Designing a nanobody against an Oceanospirillum histidine kinase

The target is a histidine kinase from Oceanospirillum, or possibly one domain of it. The site considered here is a mostly helical patch with adjoining loops.

Target sequence: MEPIFVPDSEQVRRWLNEGSTTNFVCEHCDGLHLTDLQQLDGVLDSRIFVESDHLYITSELEIRPTALLPMTIELSRMNVAFPHIKLFLEVTDESLPKLIIMDTLHTRAGVSFSQFRHFLLTTMETTRQLVTDCQEMGILTYPDQGESEEDDESESVSLH

The binder is a 124-residue nanobody, which starts as: EVQLVESGGGVVQPGRSLRLSCAASGFTLKKAALHWVRQAPGKGLEWIGNIIGWAIINYNPSLKSLVTISRDDSTNTLYLQMNSLRAEDTAIYYCAKAKYFDDDYDDIDALEYWGKGTLVTVSS

The predicted pose of the binder on its target:
């Protein structure tokens, strides 16, 4: 029988490396970054956070402010369509709105590598599909393609 | 590539009902914002209404009692049901896709992809 743990961050990172899931840490932030999700167009951030009795994966997508109201209405159906994940909006005064894609694994009873791996891959695949859906809906902020003149414009061309 | 094809137009007597279709390809209707717009002879474009995502439907208040927008996700087809047709309903009817999934409900200038239109003539 495969060993069961209540994993800490170090164990989760060992499991990511054992499964060849590219990850990194940064000097001034919490959690373990998931490289493959962060490389997707429209994803600001994707991390695993490890707590004492659960771990969770979050991916953050920056959305156009004019999409906020339609997405508020749409999210309930999207959450029903993807029942293992949680979708919600984060609105602050300091930044553009974010759509948060979150999935949680409860760990207090112990989990094996295989259970963690299954959770990780399932969450990543669902996240990829949701990012694709959001790209198709046109709700994500991108640098404008744009005018006939294309300079070295900063990428985060947001609410203008 | 995005493609929109309207059908179901024709000559119809006043007081009758008519259902227009818009077959969509290159995208999934429920991930998009779709609009019905019409243009009567010698007139400008008039926004009829839209369907956004799964559940959001908005109507031009002046037409709300006369029209119903719906879709069939299995055929990726948008519909416009029109009731109690009048001579002033004679127009070319277009379906159009917005570039963005956003709250500019009646902004015709934000519509990026248009069908060719289908002519409805209400005539006795």
């Amino acid at each position: 029988m495969e060993p069961i743990f209540v994993p800490d961050s170090e164990q989760v990172r060992r499991w990511l490396n054992e499964g060849s899931t590219t990850n990194f840490v940064c000097e001034h932030c919490d959690g373990l970054h998931l490289t493959d999700l962060q490389q997707l167009d429209g994803v600001l951030d994707s991390r695993i956070f490890v707590e004492s009795d659960h771990l969770y994966i979050t991916s953050e997508l920056e959305i156009r402010p004019t999409a906020l109201l339609p997405m508020t209405i749409e999210l309930s159906r999207m959450n029903v369509a993807f029942p293992h994940i949680k979708l919600f909006l984060e609105v602050t005064d300091e930044s553009l709105p974010k759509l948060i894609i979150m999935d949680t694994l409860h760990t207090r009873a112990g989990v094996s590598f295989s259970q963690f791996r299954h959770f990780l891959l399932t969450t990543m695949e669902t996240t990829r599909q949701l990012v694709t859906d959001c790209q198709e809906m046109g709700i994500l902020t991108y640098p404008d393609q744009g005018e006939s003149e294309e300079d070295d414009e900063s990428e985060s061309v947001s609410l203008h | 590539e995005v493609q929109l094809v309207e059908s179901g137009g024709g000559v119809v007597q006043p007081g009758r009902s008519l259902r227009l279709s818009c077959a969509a390809s290159g995208f999934t209707l429920k991930k998009a914002a779709l609009h019905w717009v019409r243009q009567a002879p010698g007139k400008g474009l008039e926004w009829i209404g839209n369907i956004i995502g799964w559940a959001i439907i908005n109507y031009n208040p002046s037409l709300k009692s006369l029209v119903t927008i719906s879709r069939d996700d299995s055929t990726n087809t948008l519909y416009l049901q029109m009731n109690s047709l009048r001579a002033e309903d004679t127009a070319i009817y277009y379906c159009a896709k917005a570039k963005y999934f956003d709250d500019d409900y009646d902004d015709i200038d934000a519509l990026e992809y248009w069908g060719k239109g289908t002519l409805v003539t209400v005539s006795s």

Numbering runs sequentially along each chain and follows no antibody scheme. Every structure and binding outcome here is computed, not measured. Each step makes substitutions in the binding loops (CDR1 to CDR3) of the running best. At first that is the starting design, which cannot be placed reliably on the target.

How do Gly53 to Glu in CDR2 and Phe101 to Val in CDR3 affect affinity? Prediction: affinity decreases. Neither design has a dependable pose, so contacts cannot explain the drop. The starting design stays.

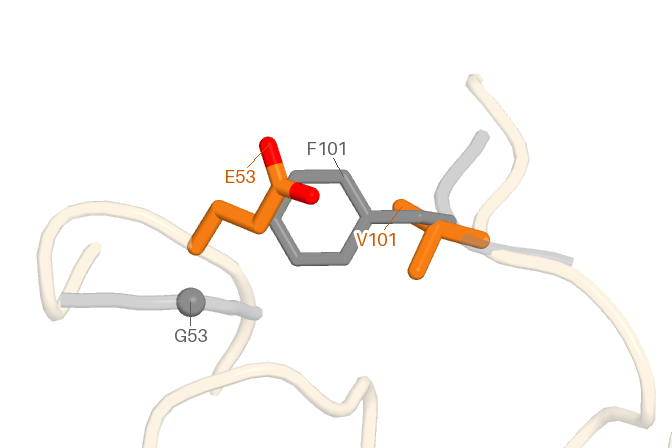
Gly53 to Glu and Phe101 to Val, with the old binder laid onto the new pose, old side chains gray and new ones orange; target residues, blue in close-ups, are too distant to draw here. Throughout, dashed lines are the polar contacts of just the one model drawn; the text follows the consensus of the predictions, so the two can differ.

Do Lys31 to Trp in CDR1 and Trp54 to Lys in CDR2 improve binding? Prediction: no, a regression. The binder still finds no clear placement, leaving the cause unknown, and both substitutions are dropped.

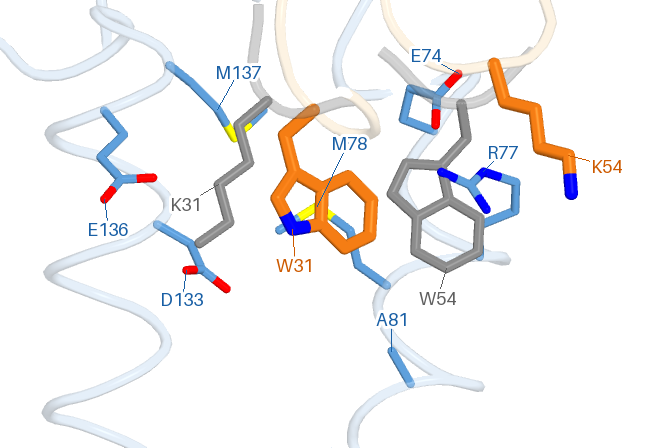
Lys31 to Trp and Trp54 to Lys, with target Glu74, Arg77, Asp133, Glu136 and Met137.

What is the likely effect of Lys31 to Leu with Ile56 to Trp in CDR2? Prediction: likely a large gain in binding. A credible pose appears. Binder Leu31 rests against target Asp133, Glu136 and Met137, while binder Trp56 covers target Leu69, Pro70 and Ile73. Burying nonpolar surface on both helical stretches plausibly anchors the nanobody, though neither substitution can be credited alone. This becomes the running best.

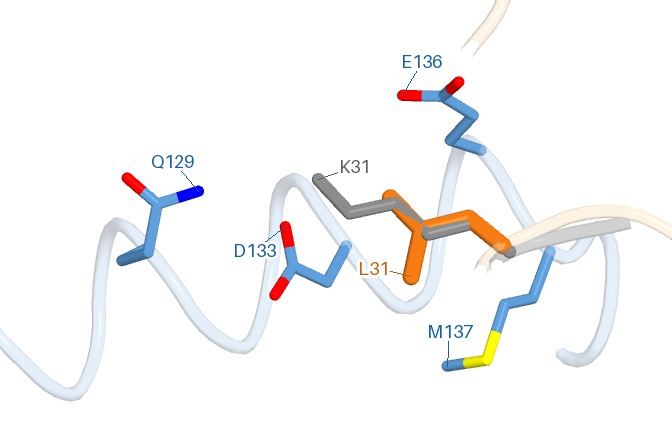
Lys31 to Leu, with target Gln129, Asp133, Glu136 and Met137.

Is binding enhanced by Leu31 to Lys with Lys99 to Ile in CDR3? Prediction: no, diminished. Lys31 forms salt bridges with target Asp133 and Glu136 but leaves Met137, and the backbone of binder Thr28 loses its hydrogen bond to Glu136. Ile99 gives up faint contact with target Met137 and Gly138, while binder Asp102 gains a hydrogen bond to target Thr66. Charged groups must shed water to pair, so the bridges may not repay the lost packing. Neither substitution is kept.

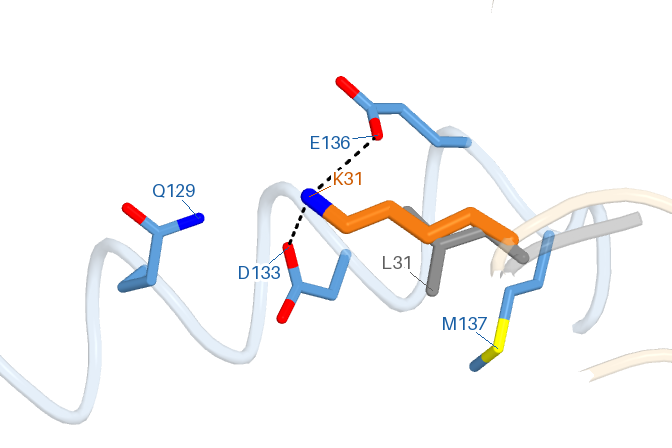
Leu31 to Lys, with target Gln129, Asp133, Glu136 and Met137.

Do Trp54 to Tyr and Phe101 to Tyr make a weaker binder? Prediction: no, binding is about unchanged. Tyr54 keeps the backbone hydrogen bond to target Glu74 and the contact with Arg77, and adds Met78. Tyr101 reproduces the contacts of phenylalanine, including those with target Pro70, Met137 and Ile139. Binder Ala55 gains a backbone hydrogen bond to target Glu74, but binder Asp102 loses its salt bridge to target Arg64. These aromatic swaps seem an even trade, and the running best stands.

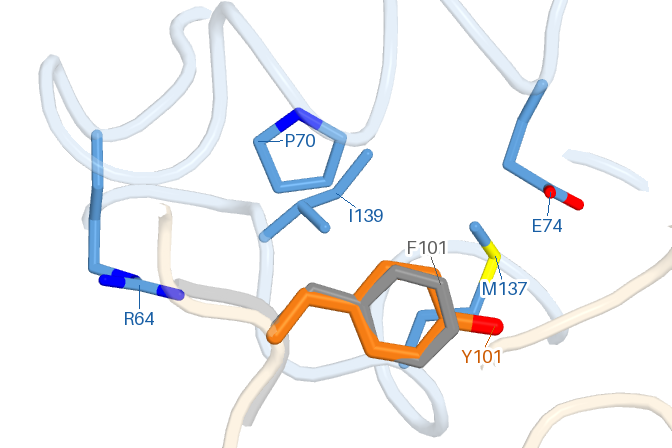
Phe101 to Tyr, with target Arg64, Pro70, Glu74, Met137 and Ile139.

With Trp54 to Ser and, in CDR3, Asp104 to Tyr, does the variant bind more tightly than the running best? Prediction: yes, more tightly. Ser54 adds a side-chain hydrogen bond to target Glu74, and Tyr104 lies against target Leu69 and Pro70, where aspartate had no lasting contact. A small hydroxyl suits a carboxylate and a ring suits nonpolar surface, so either may help. The pose also shifts: binder Phe101 reaches target Met71 but loses its hydrogen bond to Arg64, and binder Asp102 replaces its neighbour Asp103 against target Thr66. Both substitutions carry forward.

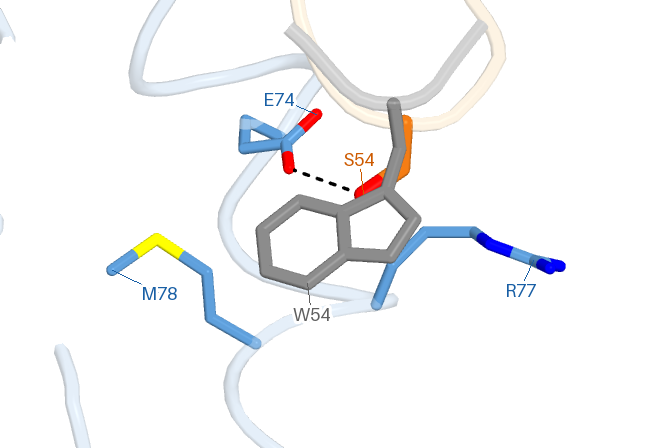
Trp54 to Ser, with target Glu74, Arg77 and Met78.

How do Leu31 to Tyr and Trp56 to Leu affect affinity? Prediction: affinity decreases sharply. The binder no longer has a reliable pose. Leu31 and Trp56 each covered a helical stretch of the target, and enlarging one while shrinking the other may spoil that fit. Both are discarded.

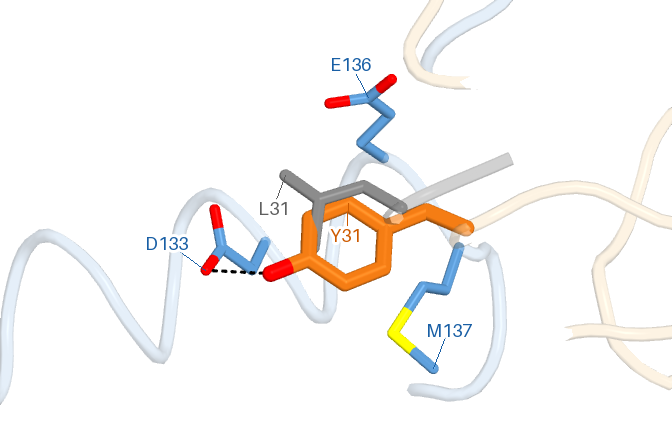
Leu31 to Tyr, with target Asp133, Glu136 and Met137.

Do Leu31 to Lys and Tyr104 to Asp improve binding? Prediction: no, a large regression. Lys31 again trades contact with target Met137 for salt bridges, and Asp104 leaves target Leu69 and Pro70. In the shifted pose, binder Asp103 returns to target Thr66, while binder Thr28 and Asp102 lose hydrogen bonds. Charge seems a poor replacement for packing here, and the running best stays.

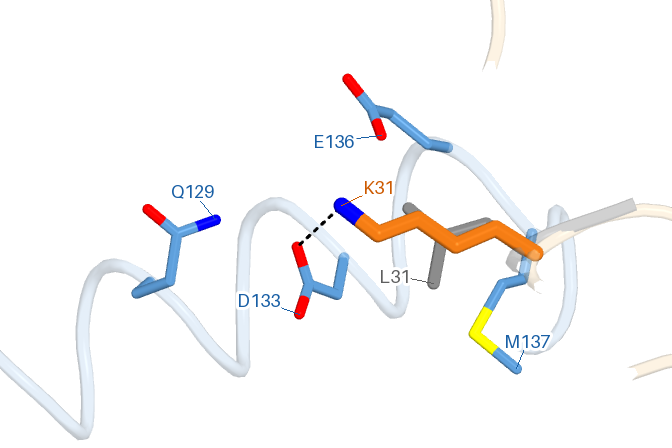
Leu31 to Lys, with target Gln129, Asp133, Glu136 and Met137.

What is the likely effect of Leu31 to Ile with Ser54 to His? Prediction: likely a large loss in binding. No trustworthy pose remains to explain it. Isoleucine branches closer to the backbone than leucine, and histidine is bulkier than serine, so either could disturb the fit. Neither is kept.

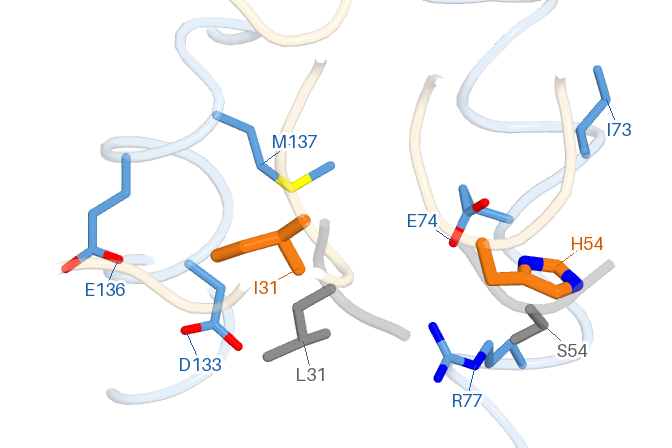
Leu31 to Ile and Ser54 to His, with target Glu74, Arg77, Asp133, Glu136 and Met137.

Is binding enhanced by Lys30 to Ser in CDR1 with Tyr100 to Asn in CDR3? Prediction: yes, enhanced. Ser30 only grazes target Glu74, as lysine did, and Asn100 meets target Arg64 and Gly138, as tyrosine did. The contacts do not explain the gain. This variant becomes the running best.

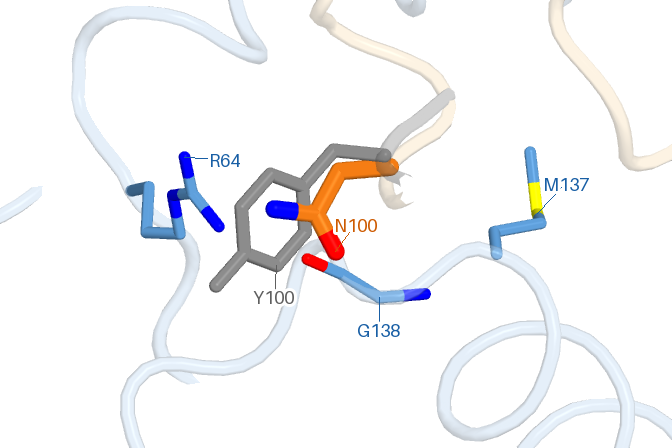
Tyr100 to Asn, with target Arg64, Met137 and Gly138.

Do Ala33 to Ser in CDR1 and Ile108 to Pro in CDR3 weaken the binder? Prediction: no, binding is about unchanged. Neither position engages the target consistently, before or after, which may be why little happens, although binder Tyr104 slips off target Leu69. The running best stands.

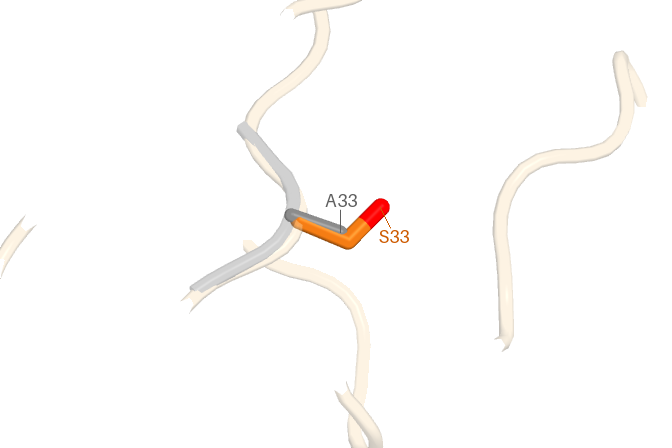
Ala33 to Ser, with no target residue near enough to draw.

With Ala32 to Ser and Leu34 to Met in CDR1, does the variant bind more tightly? Prediction: no, about as tightly. Old and new residues alike lack lasting target contacts, so they probably have little to offer the interface. Neither substitution is adopted.

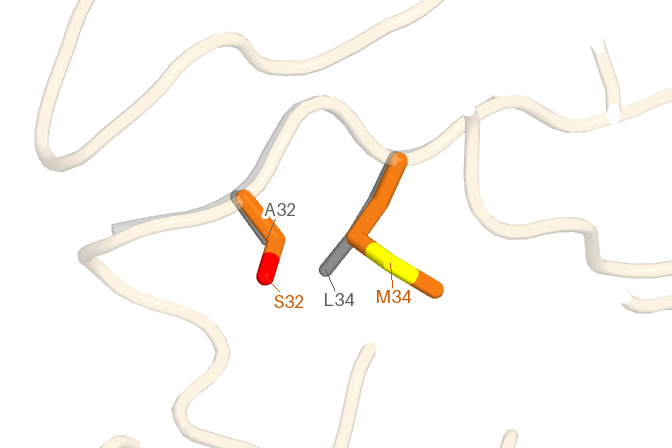
Ala32 to Ser and Leu34 to Met, with no target residue near enough to draw.

How do Ser30 to Gly and, in CDR3, Asp102 to Glu affect affinity? Prediction: affinity decreases sharply. Gly30 still brushes target Glu74, and Glu102 keeps the salt bridge to target Arg64, the hydrogen bond to Thr66 and the contact with Ala67. The contacts therefore offer no explanation, though a more flexible backbone or a longer side chain could cost more to hold still. Both are dropped.

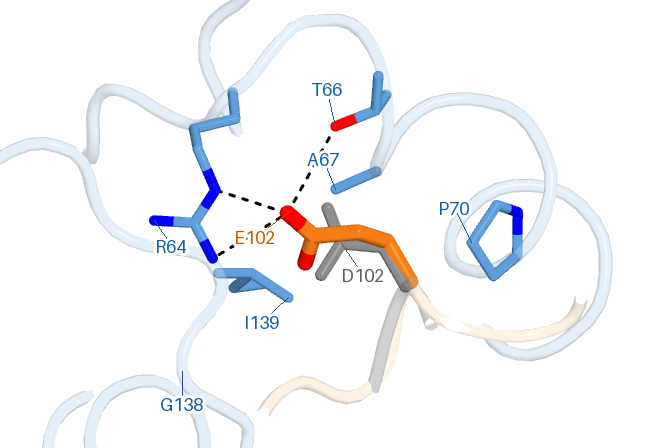
Asp102 to Glu, with target Arg64, Thr66, Ala67 and Pro70.

Do Ser30 to Tyr and Ser54 to Tyr improve binding? Prediction: no, a large regression. Tyr30 loses even the light touch on target Glu74, Tyr54 lacks serine's side-chain hydrogen bond to that residue, and binder Phe101 leaves target Met71. This suggests that serine earns its place at 54, though position 30 may share the blame. The serines stay.

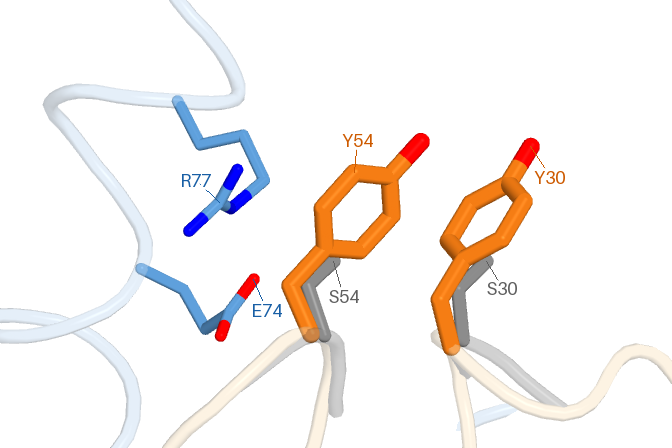
Ser30 to Tyr and Ser54 to Tyr, with the old binder laid onto the new pose and target Glu74 and Arg77 drawn.

What is the likely effect of Ala55 to Ser in CDR2 with Asp103 to Tyr in CDR3? Prediction: likely a loss in binding. Ser55 gives up a marginal contact with target Glu74, and Tyr103 picks up one with target Arg64. Such small changes do not account for the loss. Neither is kept.

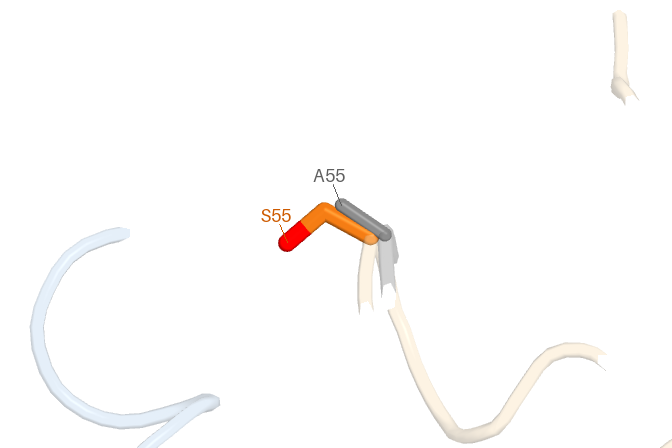
Ala55 to Ser, with no target residue near enough to draw.

Is binding enhanced by Gly53 to Tyr with Trp56 to Met? Prediction: no, greatly diminished. Where glycine only skimmed target Glu74, Tyr53 presses against Pro70, Glu74 and Met137 and hydrogen-bonds to the Met137 backbone. Met56 retains tryptophan's partners, and binder Thr28 gains a hydrogen bond to target Glu136. However, binder Phe101 leaves target Met71, and binder Tyr104 leaves target Leu69. The new ring may crowd CDR3, or methionine may cover the patch less fully. The running best stays.

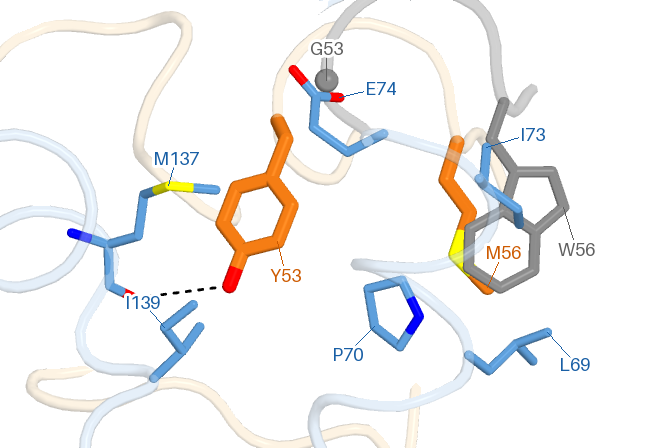
Gly53 to Tyr and Trp56 to Met, with target Leu69, Pro70, Ile73, Glu74 and Met137.

Do Phe101 to Trp and Asp102 to Phe make a weaker binder? Prediction: yes, much weaker. The variant cannot be placed with confidence. Tryptophan may be too large for the space between target Pro70 and Met137, and phenylalanine cannot replace aspartate's salt bridge to target Arg64. Both are discarded.

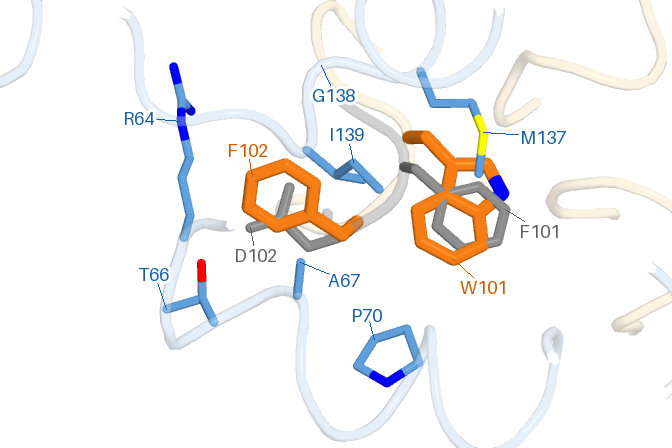
Phe101 to Trp and Asp102 to Phe, with target Arg64, Thr66, Pro70, Met137 and Ile139.

The best design overall is: EVQLVESGGGVVQPGRSLRLSCAASGFTLSLAALHWVRQAPGKGLEWIGNIIGSAWINYNPSLKSLVTISRDDSTNTLYLQMNSLRAEDTAIYYCAKAKNFDDYYDDIDALEYWGKGTLVTVSS

It carries Lys30 to Ser, Lys31 to Leu, Trp54 to Ser, Ile56 to Trp, Tyr100 to Asn and Asp104 to Tyr. It has a confidently modelled interface and is predicted to bind far better than the start.

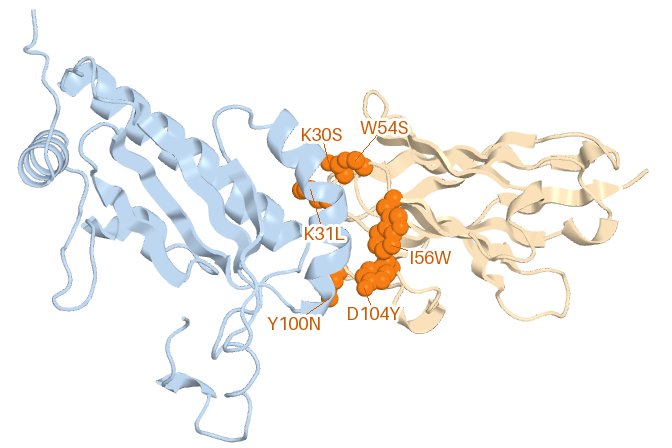
The final complex, with the target pale blue, the binder pale orange and side chains that differ from the start as orange spheres.

The predictions favor a binder that covers the target's nonpolar surface. That means leucine at 31 against target Met137 and the neighbouring acids, tryptophan at 56 and tyrosine at 104 over target Leu69 and Pro70, and phenylalanine at 101 reaching from target Pro70 to Met137 and Ile139. Tyrosine appears tolerated at 101. Around this core they favor compact polar residues: binder Ser54 bonding to target Glu74, binder Asp102 to target Arg64 and Thr66, and the binder Thr28 backbone to target Glu136, with binder Asn100 beside target Arg64 and Gly138.

They disfavor lysine at 31 despite its salt bridges, other replacements for Leu31 or Trp56, bulky residues at 53 and 54, and changes to Asp102, even to glutamate. Because the substitutions come in pairs, each single-position preference is an inference. Overall, the predictions favor preserving this packing over adding contacts at its expense.